# An antibody Fv against a bacterial thioesterase superfamily protein

The target was a thioesterase superfamily protein from Gammaproteobacteria, possibly a single domain of it. The site comprised a helical stretch, the long loop after it, a few strand residues and loops near both ends of the chain.

Target sequence: MTSDDKIPAGFHLVEAAPGFDVHMGNIYIKEAGEKKVLGFRVQDYHLNKAGTCHGGVLTYLADMQLVAVQDQISSNNFHFPTKNLDIDFIAPVPRGAWLEIEADLVRETKGTLYSHAVMKVDDRIVVRTTACYHIAQ

The binder was an antibody Fv, with a heavy chain (HC) and a light chain (LC).

Starting design: VH: EVQLVESGGGLVQPGGSLRLSCAASGFALSLYFMSWVRQAPGKGPEWVANIKPSKKKIHYVDSVKGRFTISRDNAKNSLYLQMNSLRAEDTAVYYCARIMFFYGFFTYWGQGTLVTVSS VL: DIQMTQSPSSLSASVGDRVTVTCRASEFIDDYLNWYQQKPGKAPKVLIYASSYLRSGVPSRFSGSGSGTDFTLTISSLQPEDFATYYCQQHRGNSYTFGQGTKLEIK

Structure prediction before any mutation:
């Protein structure tokens, strides 16, 4: 479904986790200095009945902020179930938009990851989000 | 296509040192967790070390701590294992491997390089 | 550290047989268990992850089950290309441990 000709330079496909993620469409990642940025192309099947990106899709992408911060995590574990996800839907996301997700790890305790992220379309913030993930032991 | 090619194995005396290299192609090493896994003759695999893209998050199996150092050079798309104070029990085929983030399995492996530690 | 014990150590079977390999963890690892196949002279290849999910491209005759401490790999109808050594691997903690392997020989 996604064309490589429509993906901005520097972005590489992220290997989808098996299951739910396979059905949501391709997520891309690039290096931006010391940070990673996720990219996502809004497709027709992501739209709500008003013709903008469904809030559920944006919620899924907010949950995926974990992928953007993966190299900041000091635990050698790979199992981080979502504990809490807070999302502000700031502006509508149009059909065909290229979303960029910028995230930071705020803190890692023995049992919990704390992160926050923004999503942008054309450098305009459209979502603000924070997340907590459990570090499975 | 993803490829990992190990080199630098050989015969070395106990107490000696050896540096393994792994050249990666088909993906940007800077985006992935990388690992060394070894397998002694007739034995199961043994995880040796992980290094995250940031280079600062490194983990070792206890038996090699203080003796082995994993590193990467993202500009050369290469992974390294410096092995010092080698012992007979370090004799193994050493594999460079890429880790699947969500499920902790070793997705791609190289063909391995043999390290033999004997007098 | 979590120890992984496989049984049997080796197994002889004929083409078409149903084959079962077991793996036991020394402590609870939920479903954080992967299965690998290794052919002589080659690196291991992951077949099953999260105890029961087949990796893309793995034949449907392979299946996995279990959670907690006891896990099973099953081959429903053994094929000649399934001659190999099979390993389980846990990843619950900050280390990864493999079982000793089960060698499957064609009778």
């Amino acid at each position: 479904m996604t064309s490589d000709d429509k993906i901005p330079a520097g972005f590489h496909l992220v290997e989808a986790a098996p299951g739910f993620d396979v059905h949501m469409g391709n997520i891309y990642i690039k290096e931006a200095g010391e940070k990673k940025v996720l990219g996502f192309r809004v497709q027709d099947y992501h739209l709500n009945k008003a013709g903008t990106c469904h809030g559920g899709v944006l919620t899924y992408l907010a949950d995926m902020q974990l992928v953007a911060v993966q190299d900041q995590i000091s635990s050698n574990n790979f199992h981080f179930p979502t504990k809490n996800l807070d999302i502000d839907f700031i502006a509508p996301v149009p059909r065909g938009a290229w979303l960029e997700i910028e995230a930071d790890l705020v803190r890692e305790t023995k049992g919990t990851l704390y992160s926050h992220a923004v999503m942008k379309v054309d450098d305009r913030i459209v979502v603000r989000t924070t997340a907590c993930y459990h570090i499975a032991q | 296509e993803v490829q990992l090619v190990e080199s630098g194995g050989g015969l070395v005396q106990p107490g000696g040192s050896l540096r393994l290299s792994c050249a990666a192609s088909g993906f940007a090493l800077s985006l992935y967790f990388m690992s060394w896994v070894r397998q002694a003759p007739g034995k199961g695999p043994e995880w040796v070390a992980n290094i995250k893209p940031s280079k600062k998050k490194i983990h070792y199996v206890d038996s090699v701590k203080g003796r082995f150092t994993i590193s990467r050079d993202n500009a050369k798309n290469s992974l390294y294992l410096q092995m010092n104070s080698l012992r007979a029990e370090d004799t193994a085929v050493y594999y460079c491997a890429r880790i699947m983030f969500f499920y902790g399995f070793f997705t791609y492996w190289g063909q391995g390089t043999l390290v033999t530690v004997s007098s | 550290d979590i120890q992984m014990t496989q049984s049997p150590s080796s197994l002889s079977a004929s083409v078409g047989d149903r084959v079962t390999v077991t793996c036991r963890a020394s402590e609870f690892i939920d479903d954080y268990l992967n299965w690998y196949q290794q052919k002589p002279g080659k690196a291991p290849k992951v077949l099953i992850y999260a105890s029961s999910y087949l990796r893309s491209g793995v034949p449907s005759r392979f299946s996995g089950s279990g959670s907690g401490t006891d896990f099973t790999l099953t081959i429903s109808s053994l094929q000649p290309e399934d001659f190999a050594t099979y390993y389980c691997q846990q990843h619950r903690g900050n280390s990864y441990t493999f079982g000793q392997g089960t060698k499957l020989e064609i009778k």

Numbering runs sequentially along each chain, without an antibody scheme. Binder residues carry HC or LC, and bare residue names belong to the target. Every structure and outcome here came from computational prediction, with no assay behind it. Each mutant was built on and compared with the incumbent, the best design up to that point.

## Contacts from CDR-H1 and CDR-L3

With HC A28P, predicted binding rose. The alanine in CDR-H1 had made no steady contact, whereas the proline rested against H12, and nearby HC L31 added a contact with K30. Proline offers a small nonpolar surface and restricts the backbone, either of which may have helped. This mutant became the incumbent.

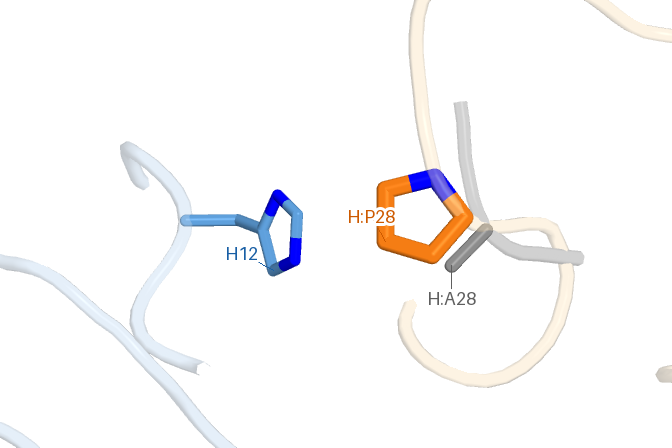
HC A28P beside H12, with the old side chain in gray, the new one in orange and target residues in blue. Dashes in these pictures mark polar contacts in a single prediction; the text follows the consensus of the predictions, so the two can differ.

The modelled grip of the LC H91S mutant neither tightened nor loosened. In the incumbent, this CDR-L3 histidine only grazed N77 and F78, and the shorter serine made no steady contact. Apparently little depended on the ring, and the mutation was not kept.

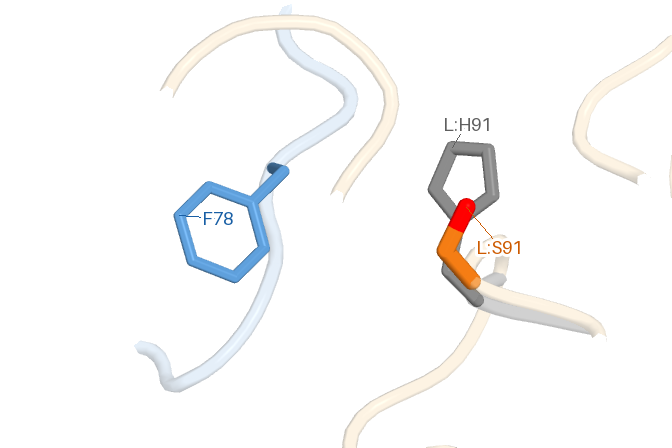
LC H91S, shown with F78.

## The target's helix end and following loop

The computed effect of HC P53L/LC Y96F on target engagement was negligible. In CDR-H2, the proline had touched only D71, while leucine also reached K36 and Q70 and made a backbone hydrogen bond to D71. In CDR-L3, removing the tyrosine hydroxyl cost the hydrogen bonds to N76, though the ring stayed against F78. Gains and losses may have cancelled, and the incumbent stood.

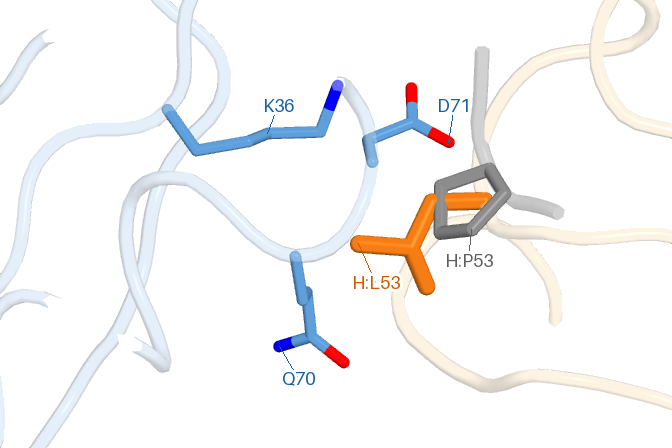
HC P53L, shown with K36, Q70 and D71.

The HC K52N/LC Y96F mutant looked like a better binder in the prediction. The CDR-H2 lysine had hydrogen-bonded to the backbone of I73 and S75. Asparagine instead bonded to both the side chain and backbone of D71, while HC S54 also gained hydrogen bonds to D71 and HC F101 reached I73. LC F96 again kept only the F78 contact. Since the previous mutant shared LC Y96F, the short amide was the likelier source of the gain, although it was never tested alone. Both mutations were carried forward.

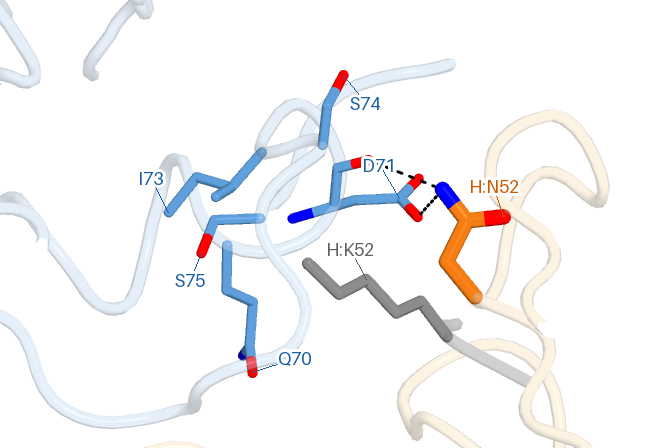
HC K52N, shown with Q70, D71, I73, S74 and S75.

When HC P53Y was made, predicted recognition deteriorated. Tyrosine extended the proline's D71 contact to K36 and Q70 and hydrogen-bonded to Q70. Elsewhere, however, HC K57 lost its hydrogen bond to S74, HC F101 left I73, and LC Y32 lost its bond to the H79 backbone. Leucine had been tolerated here in a double mutant, so the larger ring may have gained its contacts by displacing others.

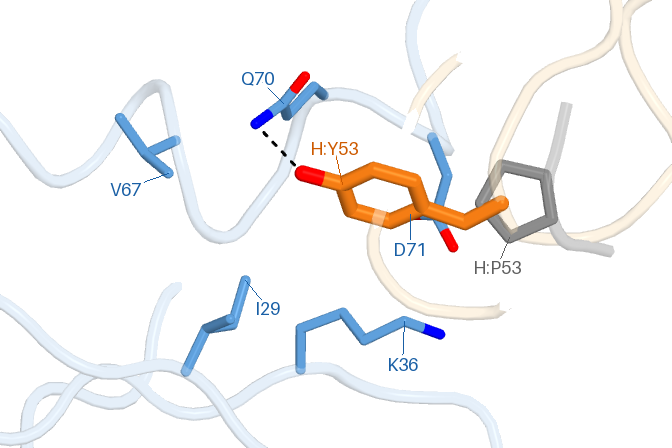
HC P53Y, shown with I29, K36, V67, Q70 and D71.

I'd call HC N50T/LC F96Y a heavy loser for predicted binding. The CDR-H2 asparagine had hydrogen-bonded to N76, which the shorter, branched threonine only brushed. The restored LC tyrosine kept F78 and bonded to the N76 backbone, but HC Y103 lost its backbone bond with F78. Earlier incumbents had carried that tyrosine, so losing the amide was a plausible cause of much of the damage.

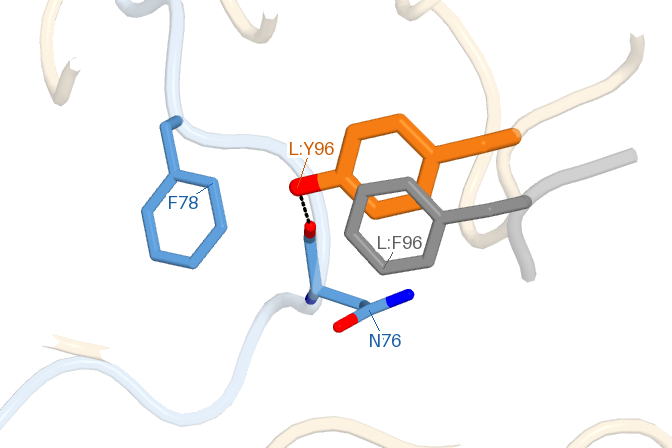
LC F96Y, shown with N76 and F78.

Computed binding dropped with HC S30K/LC F96Y. In CDR-H1, lysine replaced the serine's hydrogen bond to E31 with a salt bridge, and LC Y96 again added a bond to the N76 backbone. Meanwhile, the side-chain bonds from HC S54 to D71 and from HC K57 to S74 disappeared. An exposed salt bridge competes with water and may add little. Both mutants that restored the tyrosine fared worse, but neither isolated it.

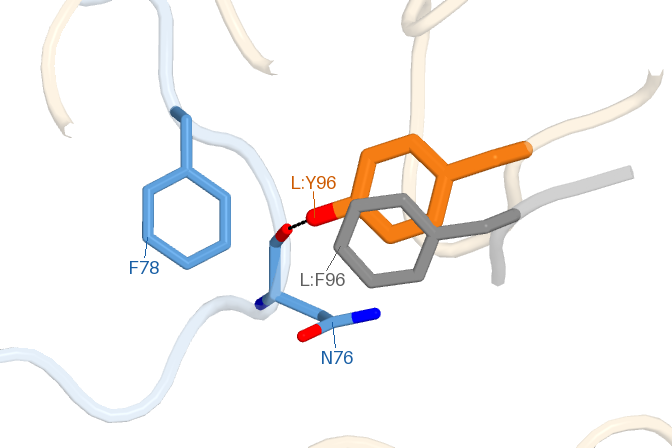
LC F96Y from the HC S30K/LC F96Y mutant, shown with N76 and F78.

The predicted grip of HC S54D/LC N94I loosened sharply. The CDR-H2 serine had hydrogen-bonded to D71, whereas aspartate put a second negative charge beside it, and HC N52 lost its bond to that side chain too. In CDR-L3, isoleucine kept its backbone bond to N76 but could not replace the asparagine's side-chain bond. Both charge repulsion and lost polar pairing probably mattered, in unknown proportions.

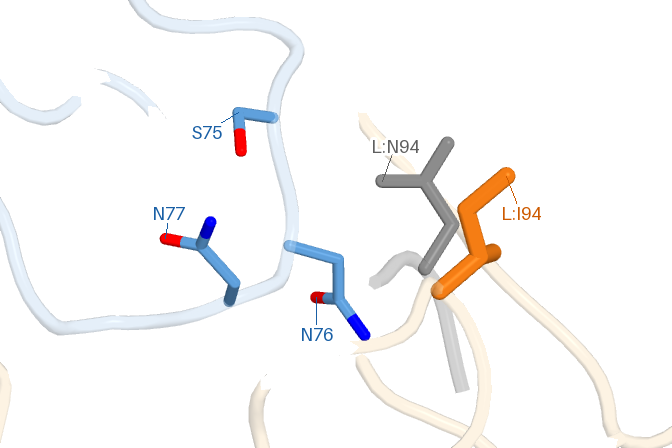
LC N94I, shown with S75, N76 and N77.

## CDR-H3 and the surrounding loops

The modelled effect of HC Y103E/HC T107Y was a large reduction in engagement. HC Y103 had lain against A17 and H79 and shared a backbone hydrogen bond with F78, but glutamate retained only A17. HC Y107 added a hydrogen bond to E15, which the threonine had merely touched. HC F101 also lost L66, and HC F102 lost M64. Replacing an aromatic ring with a charge may have unsettled the whole CDR-H3 tip.

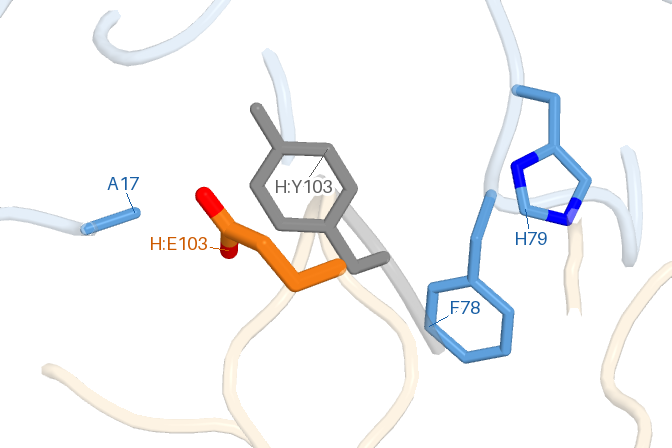
HC Y103E, shown with A17, F78 and H79.

HC F101D/LC R92K looked like a far worse binder in the model. The CDR-H3 phenylalanine had nestled among L66, Q70, I73, F78 and F80, and aspartate reached only Q70. In CDR-L3, lysine preserved the arginine's bond to the Q137 backbone, lost A136 and gained a backbone bond to N77. That exchange was conservative, so the likelier problem was a short carboxylate facing a largely hydrophobic pocket.

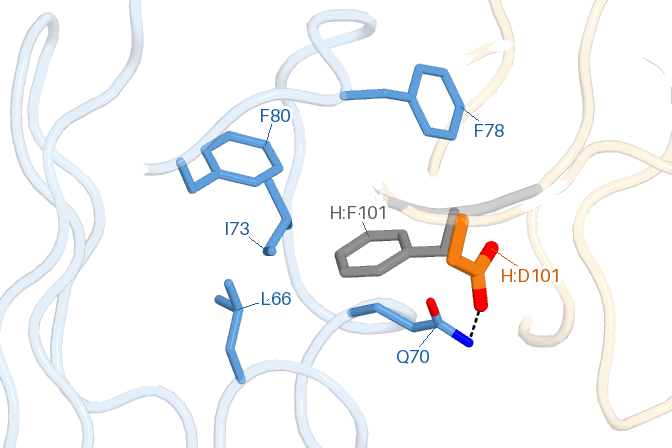
HC F101D, shown with L66, Q70, I73, F78 and F80.

Once HC F33L/LC R92Y was introduced, expected recognition declined. The CDR-H1 phenylalanine had spanned Q70 and F78, while leucine touched only F78, and HC S54 lost its hydrogen bonds to D71. LC Y92 kept the arginine's contacts, lay against Q137 and added a backbone bond to N77. The losses fell on the HC side, which cast suspicion on the leucine without proving it responsible.

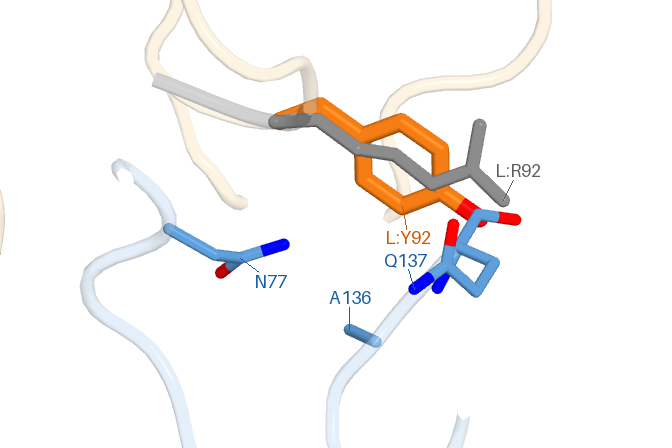
LC R92Y, shown with N77, A136 and Q137.

I'd rate HC F33I/LC N94Q neutral for predicted binding, so the incumbent remained. Isoleucine also kept F78 and lost Q70, so losing that Q70 contact was unlikely to explain the previous decline by itself. This time HC S54 stayed bonded to D71. Glutamine preserved the asparagine's interactions with N76 and added a hydrogen bond to S75, suggesting that either amide suited this polar loop.

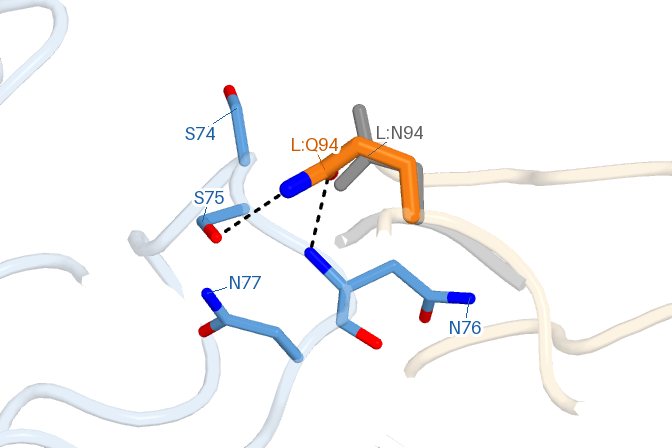
LC N94Q, shown with S74, S75, N76 and N77.

With HC G104F, modelled binding fell. The CDR-H3 glycine had only skimmed F78, and phenylalanine made a fuller contact. However, the binder shifted on the target, HC N50 lost its bond to N76, and HC K57 let go of S74. There was probably too little room for a ring in the original orientation.

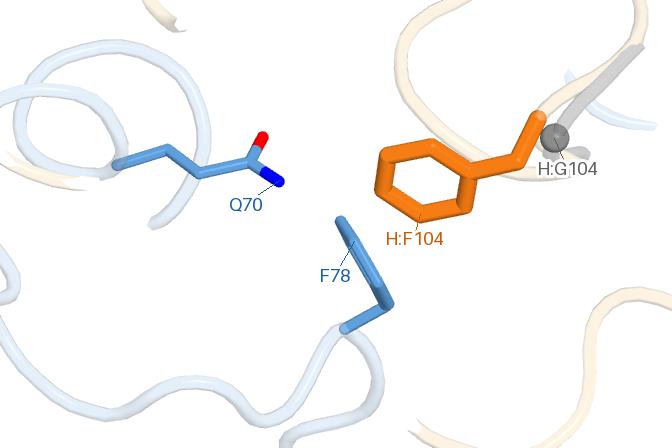
HC G104F, shown with Q70 and F78, with the old binder laid onto the new pose.

The computed grip of HC F101I/LC D31E loosened greatly. Isoleucine, like aspartate before it, retained only Q70 from the phenylalanine's pocket. In CDR-L1, the aspartate had scarcely reached H79 and glutamate made no steady contact, although neighbouring LC Y32 lost its bond to the H79 backbone. Together, the two HC F101 mutants suggested that the pocket needed the ring's size and shape as well as its hydrophobicity.

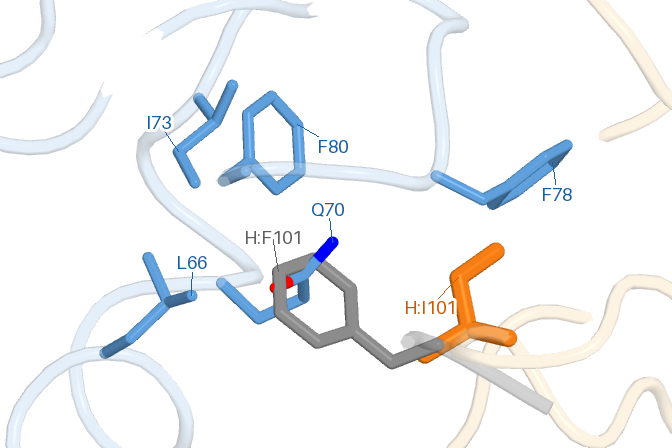
HC F101I, shown with L66, Q70, I73, F78 and F80.

The predicted effect of HC F102M/LC R92Y was improved engagement. The CDR-H3 phenylalanine had sat against M64, L66 and V67, whereas methionine made only light contact with L66, V67, F78 and H79. LC Y92 kept A136 and traded the arginine's bond to the Q137 backbone for packing against Q137 and a backbone bond to N77. The contacts did not clearly explain the gain, and LC R92Y had also appeared in a losing mutant, so neither mutation could claim sole credit. Both were kept.

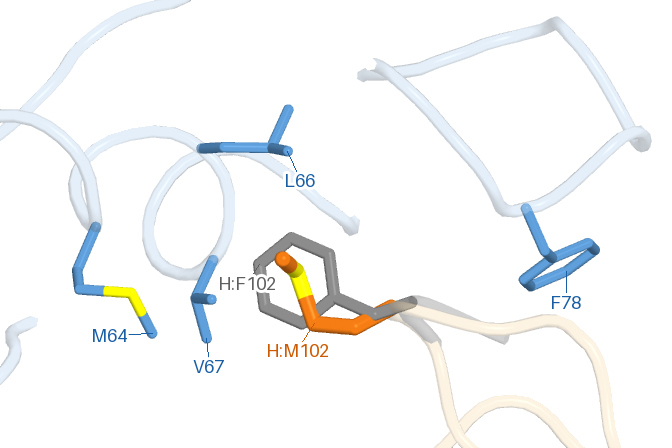
HC F102M, shown with M64, L66, V67 and F78.

## The assembled interface

The best design overall carried HC A28P/K52N/F102M and LC R92Y/Y96F. It was predicted to bind far better than the starting design, and its interface was modelled with confidence.

Final design: VH: EVQLVESGGGLVQPGGSLRLSCAASGFPLSLYFMSWVRQAPGKGPEWVANINPSKKKIHYVDSVKGRFTISRDNAKNSLYLQMNSLRAEDTAVYYCARIMFMYGFFTYWGQGTLVTVSS VL: DIQMTQSPSSLSASVGDRVTVTCRASEFIDDYLNWYQQKPGKAPKVLIYASSYLRSGVPSRFSGSGSGTDFTLTISSLQPEDFATYYCQQHYGNSFTFGQGTKLEIK

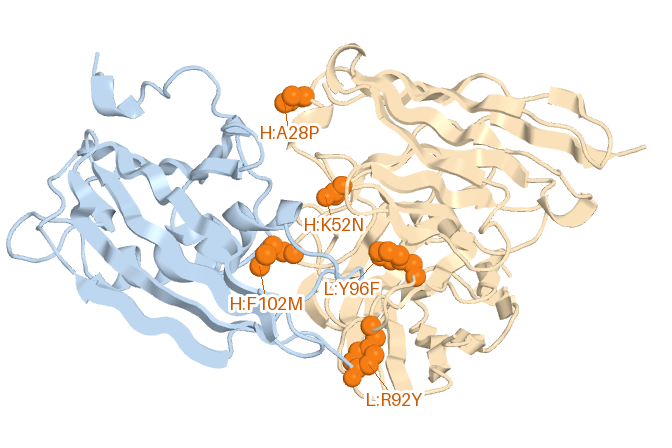
The whole final complex, with the target in pale blue, the binder in pale orange and side chains that differ from the start as orange spheres.

## What the target wanted

The predictions favored a nonpolar centre bordered by hydrogen bonds. HC F101 filled the pocket formed by L66, Q70, I73, F78 and F80, with aromatic HC Y103 alongside at A17 and H79, and LC F96 against F78. HC position 33 tolerated isoleucine in one pairing, and HC position 102 did not need a ring.

Around that centre, they favored neutral polar side chains: HC N52 and HC S54 at D71, and HC N50 and an amide at LC position 94 at N76. At the edges, HC P28 helped beside H12, and LC Y92 was accommodated beside A136 and Q137.

They disfavored large rings at HC positions 53 and 104, each tested alone. On the less direct evidence of double mutants, they also disfavored acidic residues at HC positions 54, 101 and 103, shrinking HC F101, and removing the amides facing N76. A new contact was a poor guide to predicted binding when it came at the expense of those already holding D71 and the following loop.